# Tuning a minibinder against a BLUF domain protein

The target is a BLUF domain-containing protein from Alphaproteobacteria, possibly just one domain of it. No binder described here has been made or assayed, so all structures and outcomes are computed.

Target sequence: MLYRMTIIAEASIPVGVGALNGELGRMLAYLMQRCVDRQITGALVLDSGHFLAVFEGEAESLDHIRSRFERLGRHSNMTVVEYAPIPRRDYHTWSVGSQSPESQPSQLIKKFQTIVPTAGEVRRQVCDLIALGTFAETPPLVGPPRRARA

Starting design, 91 residues: GEVRAPVRIAKGQSNAKVATRTSYPEELVDARATLYDAAGPAPALVEKYQSPKDDPENKSGIVQILFELIVAAPVSSDGEIELVLRFRDPS

Computed backbone of the complex, before any changes:
Amino acid sequence: MLYRMTIIAEASIPVGVGALNGELGRMLAYLMQRCVDRQITGALVLDSGHFLAVFEGEAESLDHIRSRFERLGRHSNMTVVEYAPIPRRDYHTWSVGSQSPESQPSQLIKKFQTIVPTAGEVRRQVCDLIALGTFAETPPLVGPPRRARA
Amino acid sequence: GEVRAPVRIAKGQSNAKVATRTSYPEELVDARATLYDAAGPAPALVEKYQSPKDDPENKSGIVQILFELIVAAPVSSDGEIELVLRFRDPS
């Protein structure tokens, strides 16, 4: 049975310039690896100091990701705005937004300060930010060249 | 040998992120980045994170290597950062 889980969480770890060489890098690499290994598709973006994510897959796999995400963000406020069965995947790969604008908080995050947004609002924002660019849909496999010697 | 990856950086940004995967993380010996924008070539700082190869949940043996490419100041126009990865030659 396929499920979709949609979350919004305040980042309790550094997410600014240079943050990849730290907790953010550990979290992103973990999610990218687990999504491949557990056939989880979806997207994750950073918006105004918040993580927005959509995960699609089997419930056991989504529960595993949820539990690990909670541990990685121990002091953050995580809200699951959707966790429901779906008839088919909307995401066929896993994507991470490559850009994190330094402008004022988005309208979604401003709204979130007073009311929990709907799952549809969160998914729309994820879609809009993914459209700006991604860095990790299926990263290219790289490695040493192999040379045949005659 | 070398792997070259062009990475776009938009006006006003001071970094860009790019991801790769490899079965041979121990063979990566160098990573360098060069910003190409209207001001000409300039070095960019490379930060990386590599996921652990010995993670028991990693069934494929393929690891993620995430790079952050950092420029000295926000770029004044859209540009490109060329990331060059050098792997040890096979013996």

The binder meets the target mainly through its strands. On strands 5 and 6, Y49, Q64 and L66 rest against a target helix around G25, A29 and M32, while loop residues D55 and E57 form salt bridges with target R34. Binder E68 hydrogen-bonds to the backbone of target G18 and L20. On strand 2, binder K17, A19 and R21 lie along target F135, A136 and P139.

Each mutant is built on the current lead, the best design so far, and compared with it. Swaps always refer to binder residues.

## 1. A19S, L66Y, F67N

Predicted binding is sharply reduced by A19S, L66Y and F67N, and the mutant has no reliable pose. In the starting design, A19 packs against target F135 and A136, L66 nestles among target L20, G25, L28, A29 and M32, and F67 grazes target L20. Tyrosine may be too bulky for the space leucine fills, though the added polarity at the other positions could also be responsible.

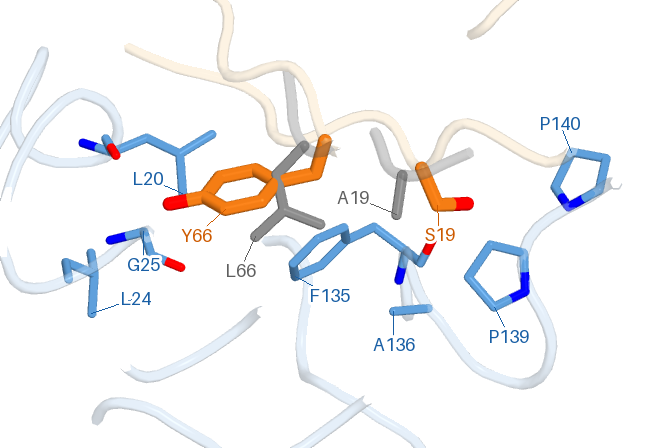
L66Y and A19S are overlaid on the earlier pose near target L20, G25, F135 and A136, with old side chains gray, new ones orange and target residues blue. Only one of the repeated predictions is pictured each time, with dashes for its possible hydrogen bonds; the text goes by what most predictions agree on, which may be fewer bonds.

## 2. Y49N, E57A, F87N

The combination of Y49N, E57A and F87N underperforms badly in silico. It removes the ring lying on target G25, R26 and A29, the acid paired with target R34, and the ring touching target P144. No dependable pose emerges, and any of these losses could be the cause.

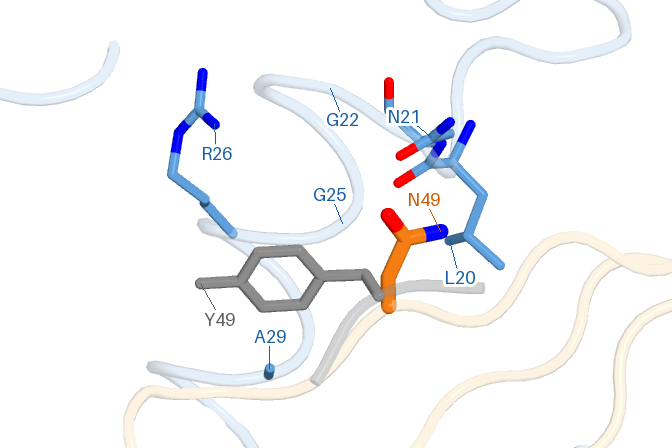
Y49N is shown on the earlier pose beside target G25, R26 and A29.

## 3. R21E, E68L, I70T

With R21E, E68L and I70T, predicted affinity is lower and the placement is uncertain. Leucine cannot make the side-chain hydrogen bonds that E68 offers the target backbone at G18 and L20. Threonine has less nonpolar surface than I70 for target V17, and the charge reverses where R21 packs on target P139. The starting design remains the current lead.

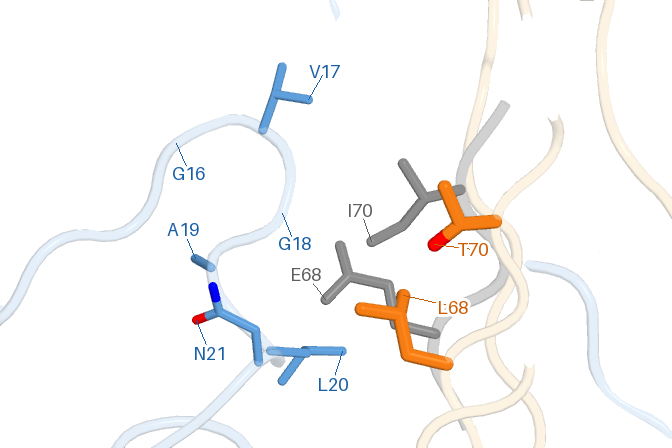
E68L and I70T appear next to target V17, G18 and L20.

## 4. N15A, R21E, E57M

The calculation strongly disfavors N15A, R21E and E57M, finding no convincing pose. The original side chains contact target V17, P139 and R34, respectively. Methionine has roughly the reach of glutamate but no charge, so losing the salt bridge is one plausible explanation.

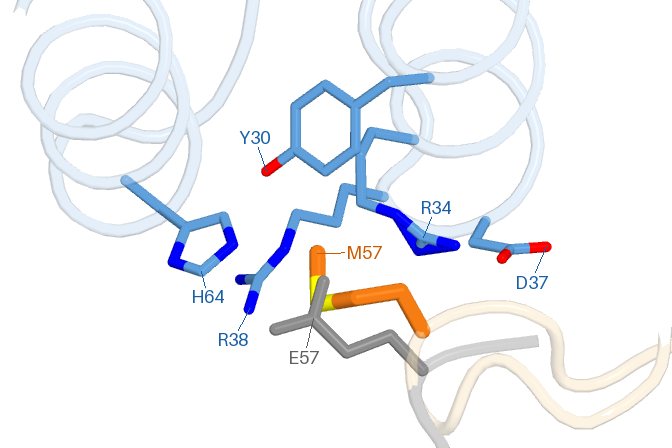
E57M is placed on the earlier pose near target Y30, R34 and R38.

## 5. A10F, E57A

Pairing A10F with E57A reduces predicted binding and leaves the pose unresolved. A10 sits in a loop with no lasting target contact, whereas E57 pairs with target R34. Every mutant so far that lacks this acid has fallen behind, which suggests it matters, although it is never changed alone.

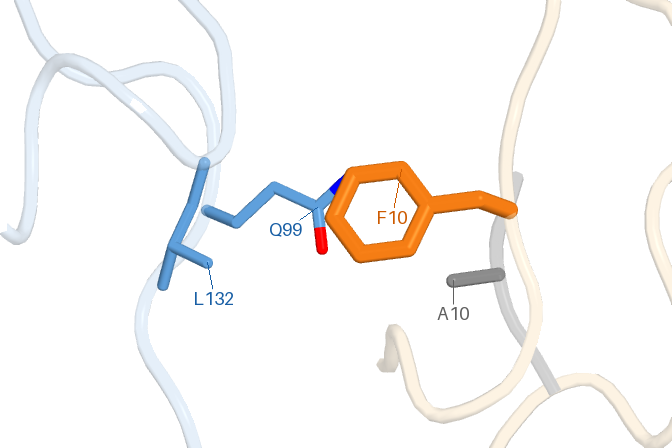
A10F is superimposed on the earlier pose, with target Q99 and L132.

## 6. R32E, Y49F

Predicted binding is improved by R32E and Y49F. Binder position 32, on strand 3, makes no steady target contact with either charge. F49 covers the same target G25, R26 and A29 as tyrosine did, so the hydroxyl appears dispensable. A flat nonpolar ring suits a helix face where glycine and alanine leave room.

Elsewhere, binder Q13 gains a hydrogen bond to target Q99, and binder V18 packs on target A136. The local contacts do not reveal which swap brings the gain. Both carry forward in the new current lead.

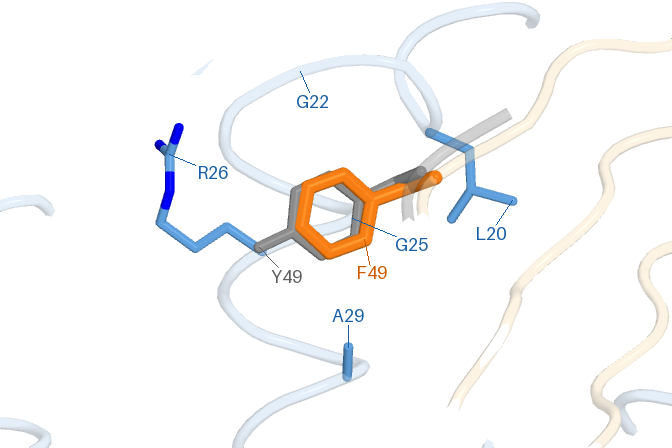
Y49F is shown against target G25, R26 and A29.

## 7. N15Q, E47V, D89R

Predicted affinity is much lower with N15Q, E47V and D89R, and no pose can be trusted. In the current lead, E47 on strand 5 hydrogen-bonds to target N21, which a valine side chain cannot do. N15 only brushes target V17 and S98, and D89 has no stable contact, so position 47 is the likeliest suspect.

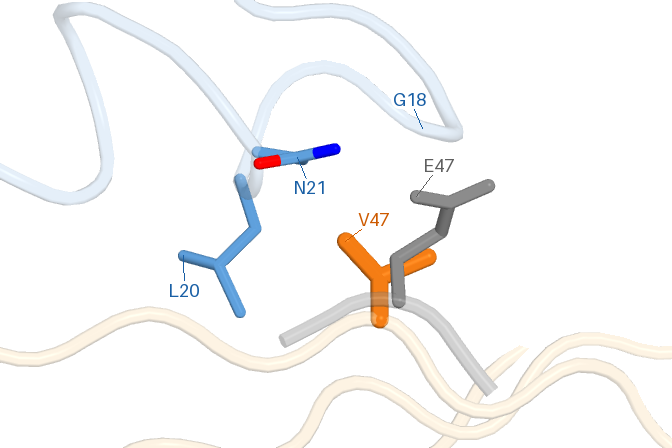
E47V is laid over the earlier pose near target G18, L20 and N21.

## 8. N58D, P90A

The loop swaps N58D and P90A are heavily disfavored by the calculation, with no settled pose. In the current lead, N58 only skims target Q33 and R34, and P90 has no persistent contact. These contacts do not explain so large a drop.

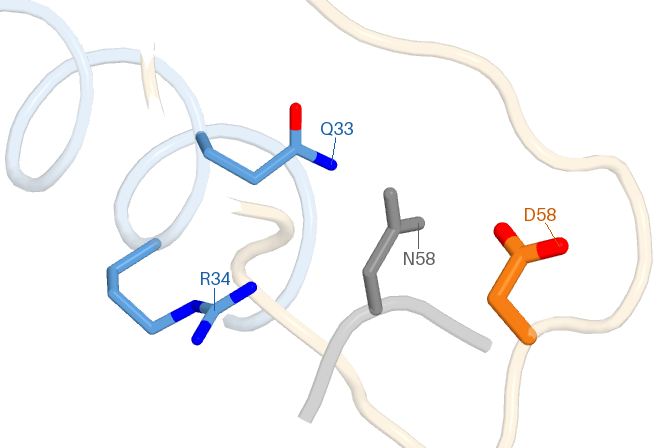
N58D is drawn on the earlier pose beside target Q33 and R34.

## 9. F49M, I62E, F87G

A mutant carrying F49M, I62E and F87G substantially underperforms in silico and cannot be placed reliably. Flexible methionine replaces the ring on the target helix, and glycine removes the ring now resting on target L141. A charge also arrives where I62 grazes target Q33 and V142. Lost aromatic packing is a reasonable but unproven explanation.

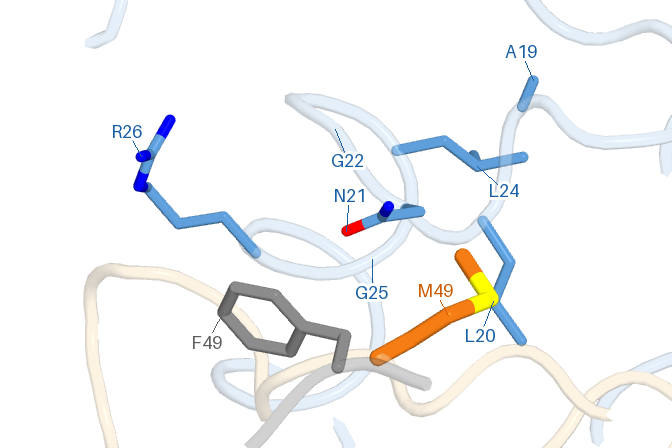
F49M is overlaid on the earlier pose near target G22, G25 and R26.

## 10. I62T, F67Y

Together, I62T and F67Y greatly reduce predicted binding, leaving the pose in doubt. Both put a hydroxyl at the margin of the interface, where I62 lightly touches target Q33 and V142 and F67 lightly touches target L20. Such slight contacts offer no clear reason for the result.

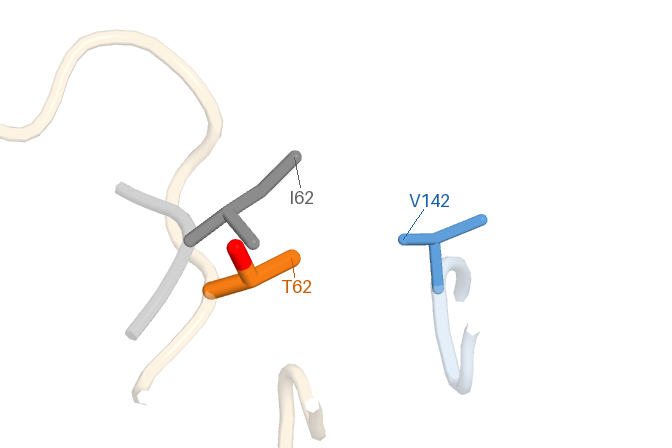
I62T is shown on the earlier pose with target V142.

## 11. E27M, E47Q, E68D

The swaps E27M, E47Q and E68D give far lower predicted affinity and no credible pose. E27 has no steady contact in the current lead, and glutamine could in principle keep the hydrogen bond from E47 to target N21. Aspartate keeps the charge of E68 but is one carbon shorter, so it may fail to reach the backbone of target G18.

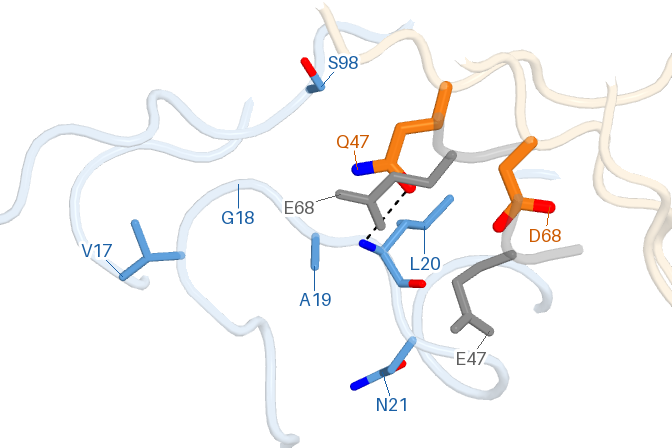
E68D and E47Q appear alongside target G18, L20 and N21.

## 12. K17F, E47K, I62N

With K17F, E47K and I62N, the mutant outperforms the current lead in silico. K17 had packed on target F135 and hydrogen-bonded to the backbone of target S98. F17 gives up that bond but packs on both target L20 and F135, a nonpolar setting suited to a ring. Its backbone keeps a hydrogen bond with target A136 and adds one with target T134.

K47 trades the bond to target N21 for packing on target G18, so that bond is evidently not essential. N62 just brushes target Q33. Binder V7 and A16 gain packing around target T134, while the recent contacts from binder Q13 and V18 disappear. F17 is an appealing explanation, but the swaps are not separated, and all three carry forward.

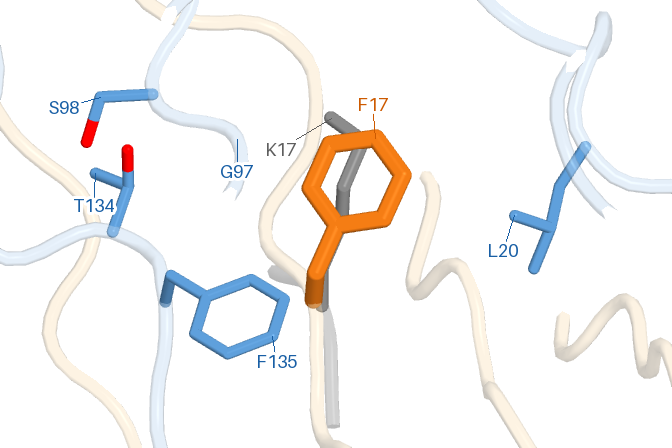
K17F is shown among target L20, S98, T134 and F135.

## 13. A5F, N15I, A38P

Predicted binding falls steeply with A5F, N15I and A38P, and the pose is undetermined. A5 on strand 1 grazes target T138, N15 grazes target V17 and T134, and A38 has no regular contact. A bulky ring or a loop proline could disturb the binder, but the contacts single out no cause.

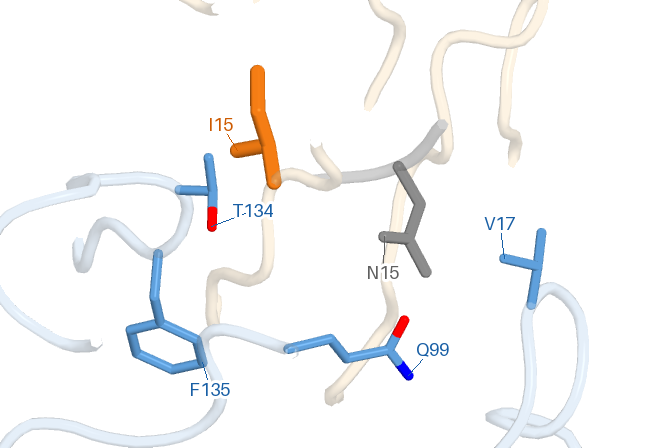
N15I is superimposed on the earlier pose near target V17, T134 and F135.

## 14. V7T, N15I, T20V

The calculation favors V7T, N15I and T20V. Where asparagine made only glancing contact, I15 packs on target G18, A19 and P101. V20 exchanges threonine's hydrogen bond to target T138 and packing on L141 for packing on target V142. Branched nonpolar side chains suit both a strand and these partners. T7 only skims target F135, whereas valine packed on target T134, F135 and A136.

Binder V3 shifts from target L141 to V142. Binder F17 gains packing on target G97 and A136, while it and A16 lose their contacts with target T134. N15I also appears in mutant 13, so the opposite outcomes probably reflect the accompanying swaps. This mutant becomes the current lead, with all three swaps kept.

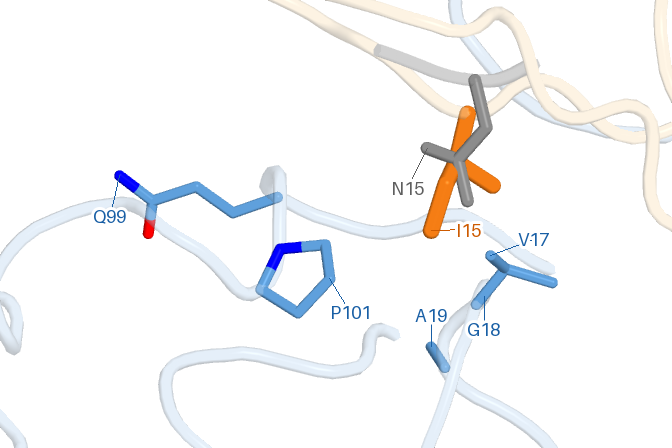
N15I appears beside target G18, A19 and P101.

## 15. V3A, P6R, Q64I

Predicted binding is essentially unchanged by V3A, P6R and Q64I. A3 still packs on target V142, and position 6 makes no steady contact either way. I64 covers target A29, M32 and Q33 as glutamine did, suggesting that packing matters more here than polarity. A backbone hydrogen bond to target Q33 is lost, as is the packing of binder N62 on target L141. The current lead stays.

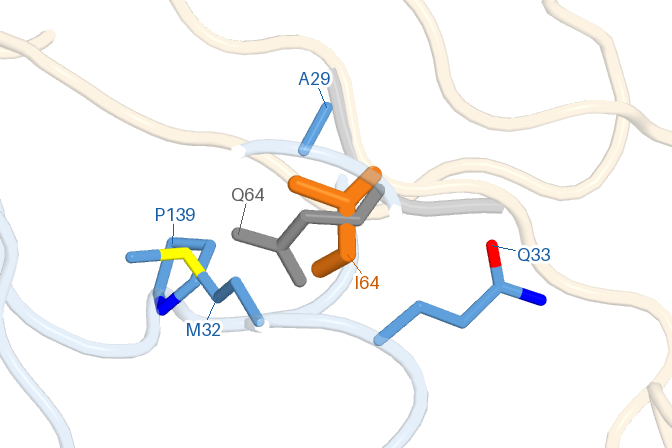
Q64I is shown against target A29, M32 and Q33.

## 16. P52G, V63L

The pair P52G and V63L underperforms by a wide margin in silico, with no reliable placement. P52 packs on target Y30 and restrains a loop leading to the acids that meet target R34. Glycine may sacrifice both roles. V63 only grazes target Q33, though leucine could affect its strand.

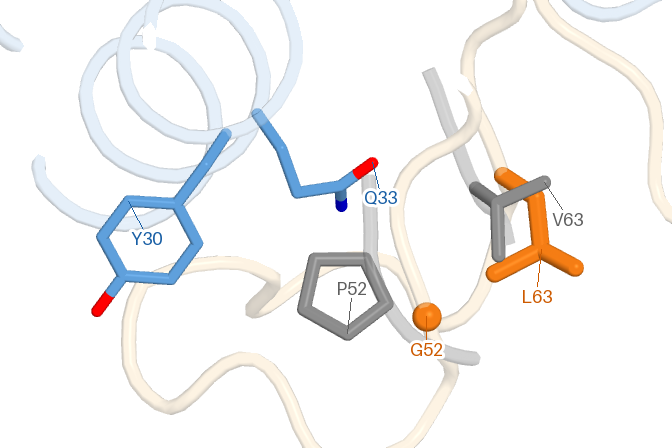
P52G and V63L are laid onto the earlier pose with target Y30 and Q33.

## 17. F17W, F49L, L66W

Predicted affinity is markedly lower for F17W, F49L and L66W, and the pose is uncertain. F17 fits among target L20, G97, S98, F135 and A136, and L66 meets target L28, so tryptophan may crowd either site. Leucine at 49 lacks the flat ring that now covers target L20, N21, G22 and G25. None of these swaps is kept.

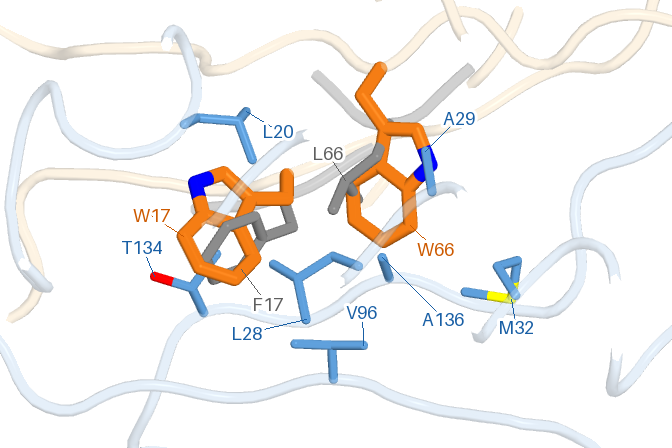
F17W and L66W appear among target L20, L28, M32 and A136.

## The final design and what the target wants

Mutant 14 is the best design overall, with a confidently modelled interface and predicted binding far better than at the start. It carries V7T, N15I, K17F, T20V, R32E, E47K, Y49F and I62N.

Final sequence: GEVRAPTRIAKGQSIAFVAVRTSYPEELVDAEATLYDAAGPAPALVKKFQSPKDDPENKSGNVQILFELIVAAPVSSDGEIELVLRFRDPS

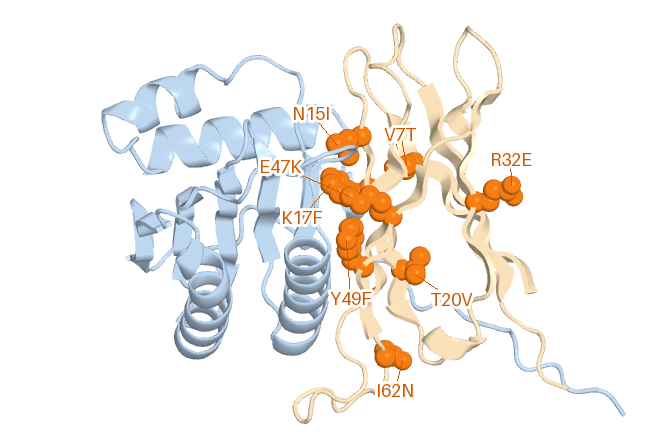
The whole final complex shows the target in pale blue, the binder in pale orange and side chains that differ from the start as orange spheres.

Because the swaps come in groups, preferences at single positions remain inferences. The predictions favor a nonpolar core of well-fitted side chains. This means phenylalanine at binder position 17 between target L20 and F135, a ring at 49 over the target helix near G25, and leucine at 66 against target L28. Binder I15 adds packing on target G18, A19 and P101, while V20, R21 and F87 follow the target's proline-rich loop from P139 to P144.

Around this core, the predictions favor keeping binder D55 and E57 as acids for target R34, P52 against target Y30, and the full reach of E68 toward the target backbone near G18. Binder K47 hydrogen-bonds to the backbone of target V17 and L20 in the final model, and position 64 appears to accept glutamine or isoleucine.

The calculations argue against large aromatics at 66, tryptophan at 17, loss of the rings at 49 or 87, and removal of the acid at 57. Even swaps with little target contact can accompany large predicted losses, so the edges of the interface also call for care.